# Reading a nanobody interface on a plasmid stabilization protein

The surface covered by this nanobody is a mostly helical face of a plasmid stabilization protein from Planctomycetota, where charged and nonpolar side chains lie close together. All structures and outcomes here come from computer prediction, not measurement.

Target sequence, possibly a single domain: MTYTVVWKPAAEDELARMWTDAADRAAVTAAANDIDRLLGSSPHDQGESRSGAVRVMFLHPLGVFFHTEDEDRIVSVLRVWRVT

Starting nanobody: QVQLQESGGGLVQAGGSLRLSCAASGNIHSSSSAGWYRQAPGKEREFVAAIYTDGSTKYADSVKGRFTISRDNAKNTVYLQMNSLKPEDTAVYYCASPIYFYWGQGTQVTVSS

In silico complex, binder last:
Amino acid sequence: MTYTVVWKPAAEDELARMWTDAADRAAVTAAANDIDRLLGSSPHDQGESRSGAVRVMFLHPLGVFFHTEDEDRIVSVLRVWRVT
Amino acid sequence: QVQLQESGGGLVQAGGSLRLSCAASGNIHSSSSAGWYRQAPGKEREFVAAIYTDGSTKYADSVKGRFTISRDNAKNTVYLQMNSLKPEDTAVYYCASPIYFYWGQGTQVTVSS
């Protein structure tokens, strides 16, 4: 891994609330794990530019907004939501 | 990486109390969200309680008023205080953190009538 992935408080709580009663908890966990891994290894290959340095990435059933700080080797996950 | 370790389970008589602990270690921030889940034999794992990064909490209806989730951010530990225990509370209790994608190994709680 070349980047440290940090899930910001808003994203952490959005994911936790999805988990509480999810019928598809295994799918949510698998997608979140894969997002974390991909952003940790190759964040610039993921998603599309949205605004400024913020990018959007989809990995069913999740979408995330993230920001990469190359100088510090940090990727911040800013928001996460369920894609229907 | 993060590791979760549950403790505090055991055998208790109905009406008794237990306090479960979930200690997190590794690369974790001090205000992480966390939750407790339980699984009785032959049943699906069900939600018990959650504490979020802003300190708000949520409880399953079956435990409201009897169980309290809390967090000690300095110790990276989440607690579940279980009062007025019933035989129906018998289960393996798991703590979980969705952003660390990890369940603990579980701690057995057995409530005898």

Numbering runs sequentially along each chain and follows no antibody scheme. Every replacement is in the binder, whose variable loops are CDR1, CDR2 and CDR3. Each variant is made from, and compared with, the parent sequence, meaning the best design so far.

## Ser33→Pro and Tyr100→Arg

Ser33 in CDR1 packs against and hydrogen-bonds to target Glu12, while Tyr100 in CDR3 has no steady contact. Are these replacements bad news for predicted binding?

Result: No, they are good news, and this variant becomes the parent sequence. Pro33 gives up the hydrogen bonds but rests against target Glu12, Asp13 and Ala16, and binder His29 now meets Glu12. Arg100 has no steady partner. Proline may fit the helix well, but neither replacement is tested alone.

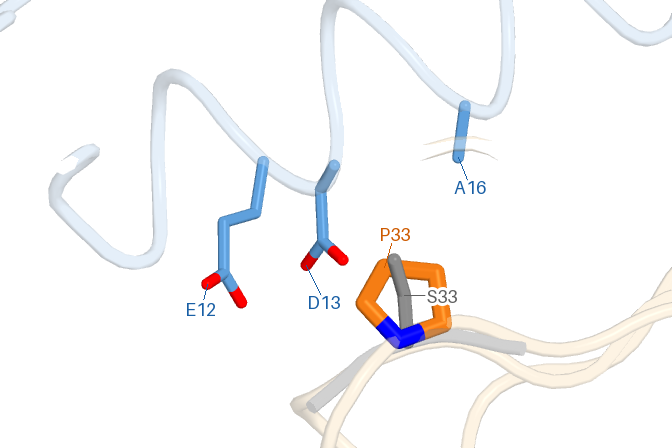
Ser33→Pro beside target Glu12, Asp13 and Ala16, with the old side chain gray, the new one orange and target residues blue. In every panel, a dashed line is a polar contact in that particular model; some don't hold up in repeat predictions, and the text doesn't count them.

## Pro33→Asp

Pro33 lies against target Glu12, Asp13 and Ala16. Does aspartate compromise modelled binding?

Result: Yes, severely. The binder can no longer be placed reliably, probably because the new negative charge is repelled by the two acidic target residues.

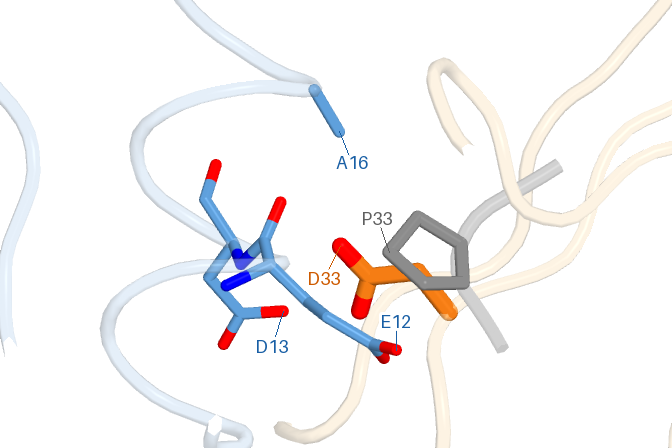
Pro33→Asp beside target Glu12, Asp13 and Ala16.

## Pro33→Phe and Ser56→Val

Pro33 covers that same patch, and Ser56 in CDR2 hydrogen-bonds to target Arg17. With both replaced, does predicted binding go down?

Result: Yes, it drops, and no convincing complex emerges. Phenylalanine may crowd the helix, and valine cannot make serine's side-chain hydrogen bond. Either could be responsible.

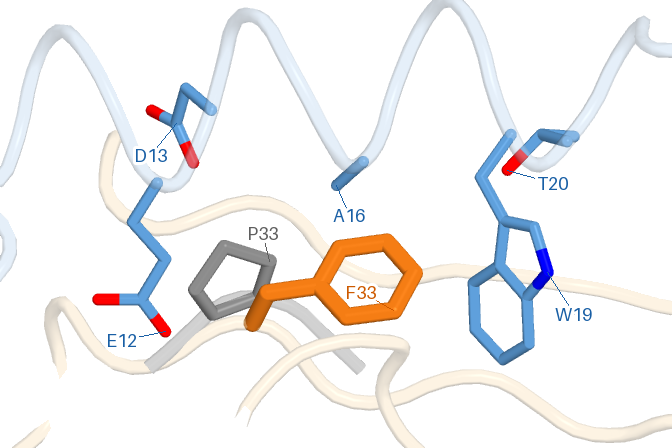
Pro33→Phe with target Glu12, Asp13, Ala16, Trp19 and Thr20.

## Tyr52→Phe

Tyr52 in CDR2 lies across target Asp13, Ala16 and Arg17. What happens to predicted affinity when its hydroxyl is removed?

Result: It holds about steady, and the parent sequence stays. Phenylalanine touches the same residues, suggesting that the ring does the work.

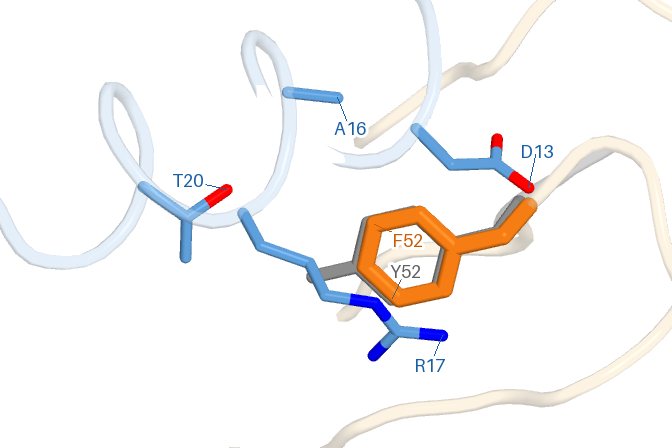
Tyr52→Phe with target Asp13, Ala16, Arg17 and Thr20.

## Pro98→Asp

Pro98 in CDR3 sits against target Ala16 and Trp19. How does aspartate alter modelled recognition of the target?

Result: Recognition is essentially unchanged, so proline stays. Asp98 has no steady contact, while binder Ile99 picks up target Trp7. The loop may adjust enough to offset the lost packing.

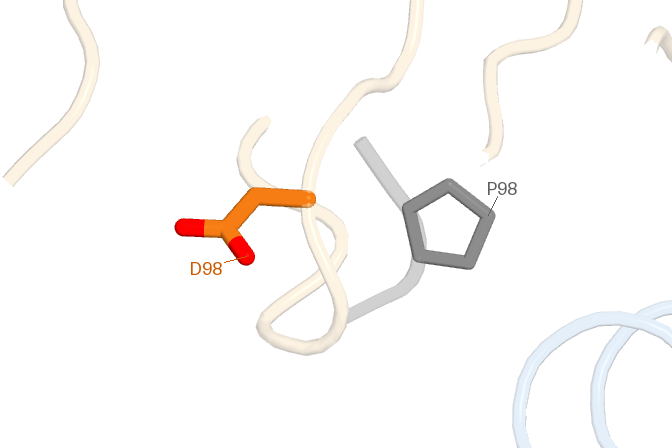
Pro98→Asp, with the old binder laid onto the new pose and no target residue near enough to draw.

## Tyr52→Lys

Tyr52 spans target Asp13, Ala16 and Arg17. Is lysine here bad news for predicted binding?

Result: Yes, very bad news, leaving the binder without a dependable position. A flexible, charged chain probably cannot replace the ring's flat surface, and Arg17 may repel it.

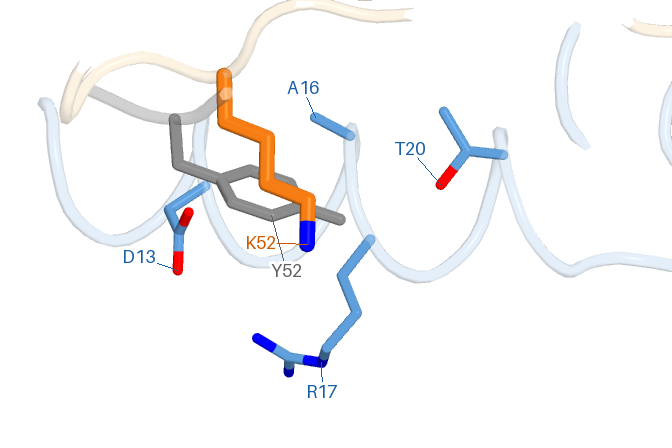
Tyr52→Lys with target Asp13, Ala16, Arg17 and Thr20.

## Tyr52→His and Ala96→Gln

Tyr52 rests on the target helix around Ala16, while Ala96 in CDR3 only grazes target Trp19. Does this pair compromise computed binding?

Result: Yes, greatly, and the pose becomes uncertain. Histidine's smaller, more polar ring may pack poorly, or glutamine may lack room near Trp19.

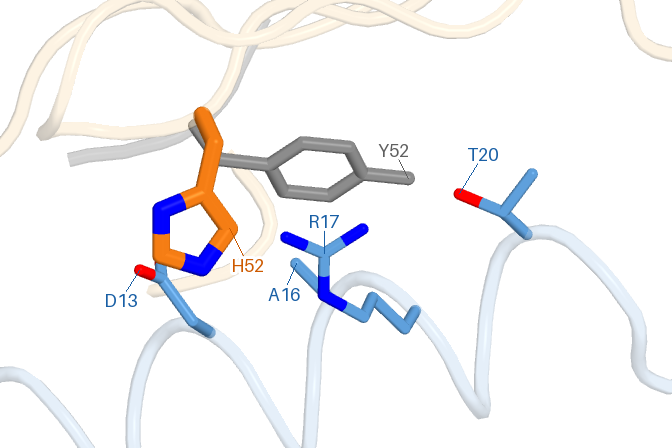
Tyr52→His with target Asp13, Ala16, Arg17 and Thr20, the variant laid onto the earlier design's pose.

## Thr53→Lys

Thr53 in CDR2 packs against target Asp13 and hydrogen-bonds to it through both backbone and side chain. With lysine, does predicted binding go down?

Result: Yes, it drops, with no reliable placement. Although lysine complements the charge of Asp13, a short hydroxyl-bearing side chain probably suits the geometry better.

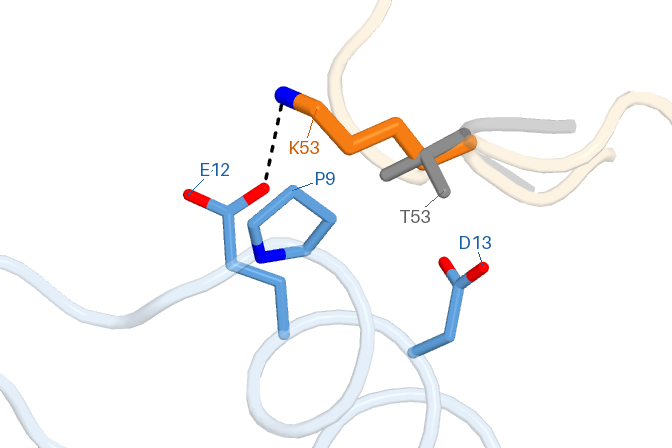
Thr53→Lys beside target Pro9, Glu12 and Asp13.

## His29→Tyr and Ala50→Leu

Binder His29 in CDR1 touches and hydrogen-bonds to target Glu12, and Ala50 in CDR2 brushes target Thr20. What happens to expected affinity when both grow larger?

Result: It falls, and the model settles on no clear pose. Crowding or a lost hydrogen bond could explain this, but the two replacements cannot be separated.

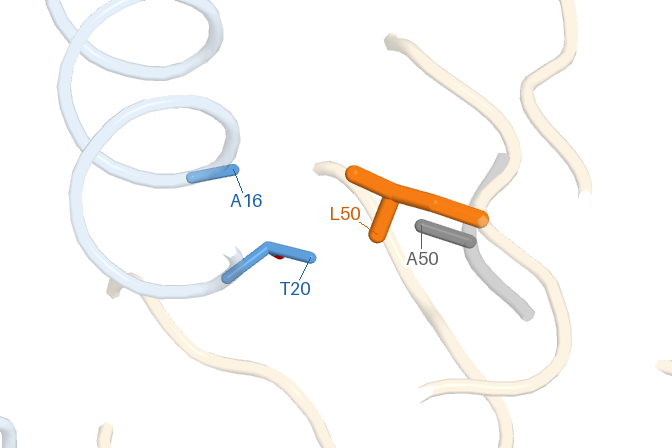
Ala50→Leu beside target Ala16 and Thr20.

## Tyr52→Gly and Pro98→Gln

Tyr52 covers target Asp13, Ala16 and Arg17, and Pro98 meets target Ala16 and Trp19. How do these replacements alter predicted recognition?

Result: Recognition worsens sharply, and no trustworthy pose remains. Since position 98 tolerates aspartate, the missing ring at 52 is the likelier cause, though this variant does not isolate it.

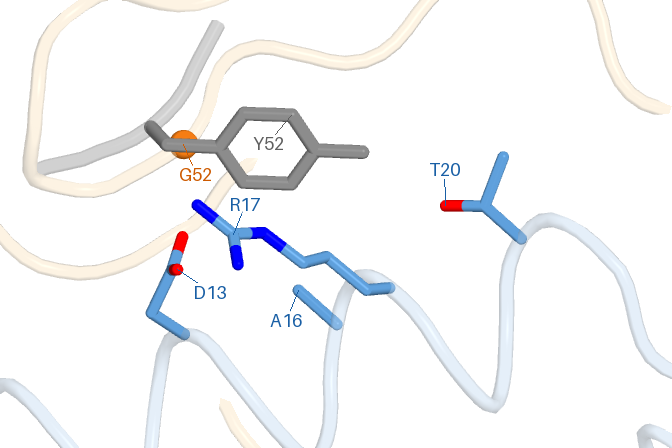
Tyr52→Gly with target Asp13, Ala16, Arg17 and Thr20.

## Ser32→His

Ser32 in CDR1 makes only glancing contact with target Glu12. Is histidine bad news for modelled binding?

Result: No, neither good nor bad, and it is not carried forward. His32 hydrogen-bonds to Glu12, but binder His29 loses its hold there, so one partner seems simply to replace another.

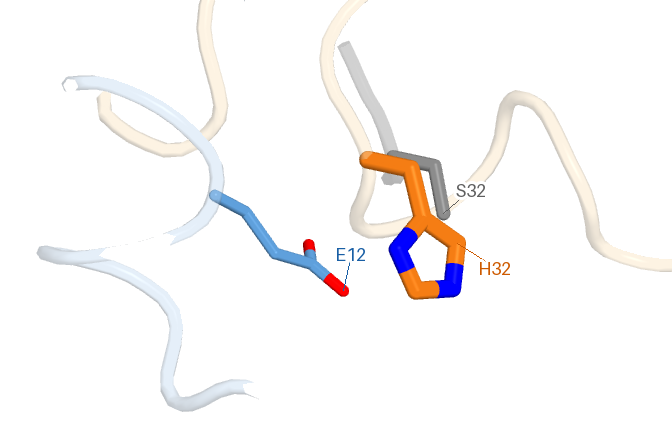
Ser32→His beside target Glu12.

## Phe101→Gly

Phe101 in CDR3 packs against target Leu15, Thr29, Ala32 and Asn33. Does removing its side chain compromise predicted binding?

Result: No, it is an improvement, giving a new parent sequence. Gly101 only skims target Trp19 and Thr29, while binder Ile99 now reaches Leu15. The bulky ring may have been keeping the loop from settling against the target.

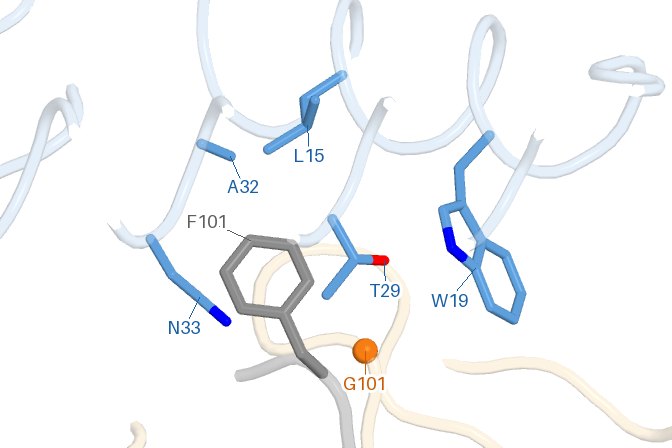
Phe101→Gly with target Leu15, Trp19, Thr29, Ala32 and Asn33.

## Ile99→His

Ile99 in CDR3 touches target Glu12 and Leu15. With histidine, does computed binding go down?

Result: No, it goes up, and this variant becomes the parent sequence. His99 hydrogen-bonds to Glu12, lies against target Leu15, Ala16 and Trp19, and makes a backbone hydrogen bond to target Thr29. Binder Pro98 also bonds to Thr29 through backbone, Arg100 forms a salt bridge with Glu12, and Thr53 bonds to the backbone of target Pro9, although binder His29 and Phe47 lose contacts. A flat ring with polar nitrogens seems suited to this junction of acidic and nonpolar surface.

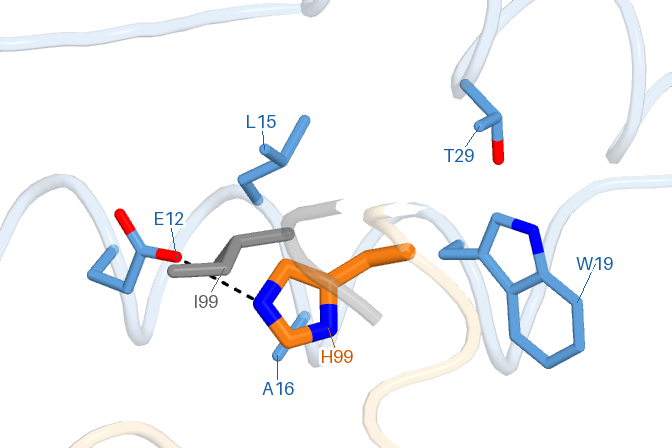
Ile99→His with target Glu12, Leu15, Ala16, Trp19 and Thr29.

## His99→Leu

His99 links target Glu12 and Thr29 with the patch formed by Leu15, Ala16 and Trp19. What happens to predicted affinity with leucine?

Result: It falls. Leu99 merely packs against Glu12 and Leu15, and the new bonds made by binder Thr53, Pro98 and Arg100 disappear. This resemblance to isoleucine suggests that nonpolar bulk cannot replace histidine's shape and hydrogen bonding.

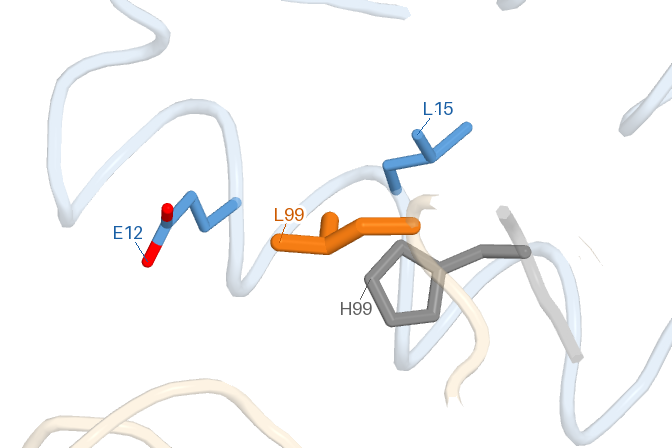
His99→Leu beside target Glu12 and Leu15, with the old binder laid onto the new pose.

## Thr53→Ser and Gly101→Ser

Thr53 packs against and hydrogen-bonds to target Pro9 and Asp13, while Gly101 lightly touches target Thr29. How do two serines alter modelled recognition?

Result: Recognition becomes much worse. Ser53 keeps the hydrogen bonds but loses packing against Asp13, and Ser101 still only grazes Thr29. Binder Tyr37 leaves target Trp19, and Pro98 loses its bond to Thr29. Threonine's methyl group or glycine's flexibility may matter, but these modest changes do not fully explain so large a drop.

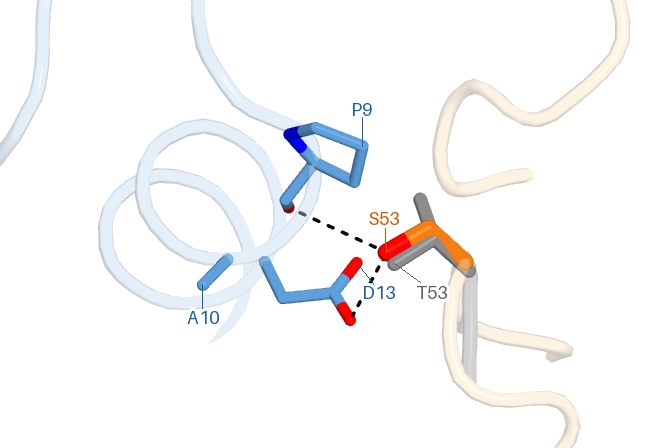
Thr53→Ser beside target Pro9, Ala10 and Asp13.

## Ser56→Asp

Ser56 hydrogen-bonds to target Arg17. Is aspartate bad news for predicted binding?

Result: No, it makes little difference, and serine stays. Asp56 forms a salt bridge with Arg17, perhaps offset by binder Tyr37 leaving target Trp19 and Thr53 losing its bond to target Pro9.

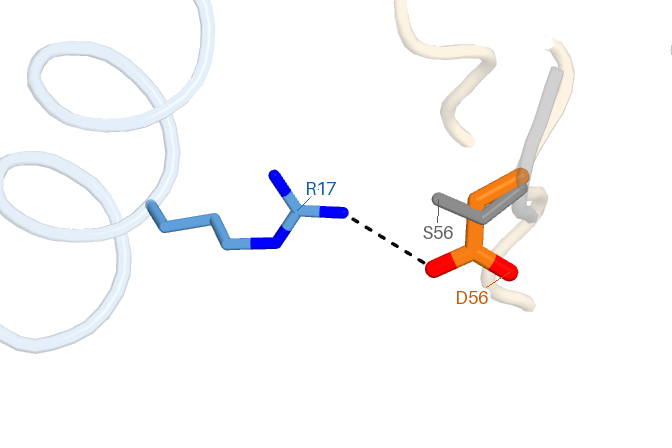
Ser56→Asp beside target Arg17.

## Arg100→Gln and Gly101→Phe

Arg100 now rests on target Trp7 and forms salt bridges with target Glu12 and Asp36, while Gly101 skims target Thr29. Does this pair compromise predicted binding?

Result: Yes, heavily, and the binder shifts. Gln100 has no steady contact, Phe101 lies against target Trp19 and Thr29, and binder Pro98 loses its bond to Thr29. Lost charge pairing and restored bulk may both contribute.

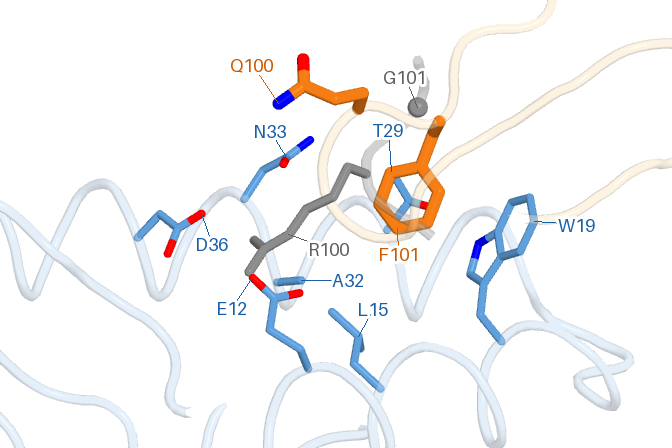
Arg100→Gln and Gly101→Phe with target Glu12, Leu15, Trp19, Thr29, Ala32, Asn33 and Asp36.

## What this target wants from a binder

The best design carries Ser33→Pro, Ile99→His, Tyr100→Arg and Phe101→Gly. It is predicted to bind far better than the starting nanobody, though its modelled interface is only moderately confident.

Final sequence: QVQLQESGGGLVQAGGSLRLSCAASGNIHSSSPAGWYRQAPGKEREFVAAIYTDGSTKYADSVKGRFTISRDNAKNTVYLQMNSLKPEDTAVYYCASPHRGYWGQGTQVTVSS

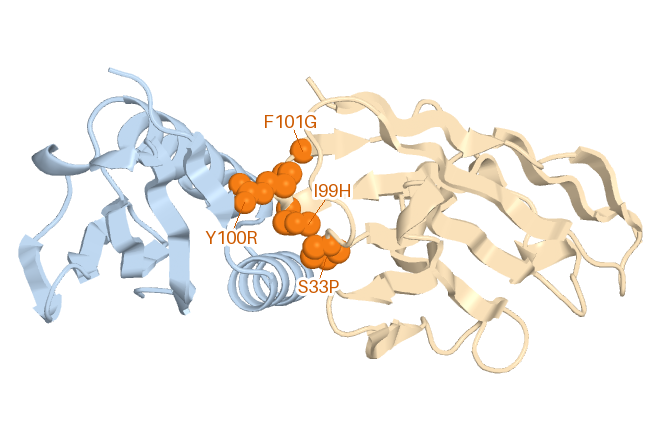
The final complex, with the target pale blue, the binder pale orange and side chains that differ from the start shown as orange spheres.

Along the target helix bearing Asp13, Ala16 and Arg17, the predictions favor compact proline at binder position 33, tyrosine or phenylalanine at 52, and threonine at 53. Serine and aspartate serve about equally at 56, opposite target Arg17.

In CDR3, they favor histidine at 99, where it can both bond to target Glu12 and cover Leu15, Ala16 and Trp19. Glycine at 101 appears to give the loop room. Arginine at 100 complements target Glu12 and Asp36, although its contribution is never isolated.

The predictions argue against aspartate at 33, lysine at 52 or 53, aliphatic side chains at 99, and a bulky ring at 101.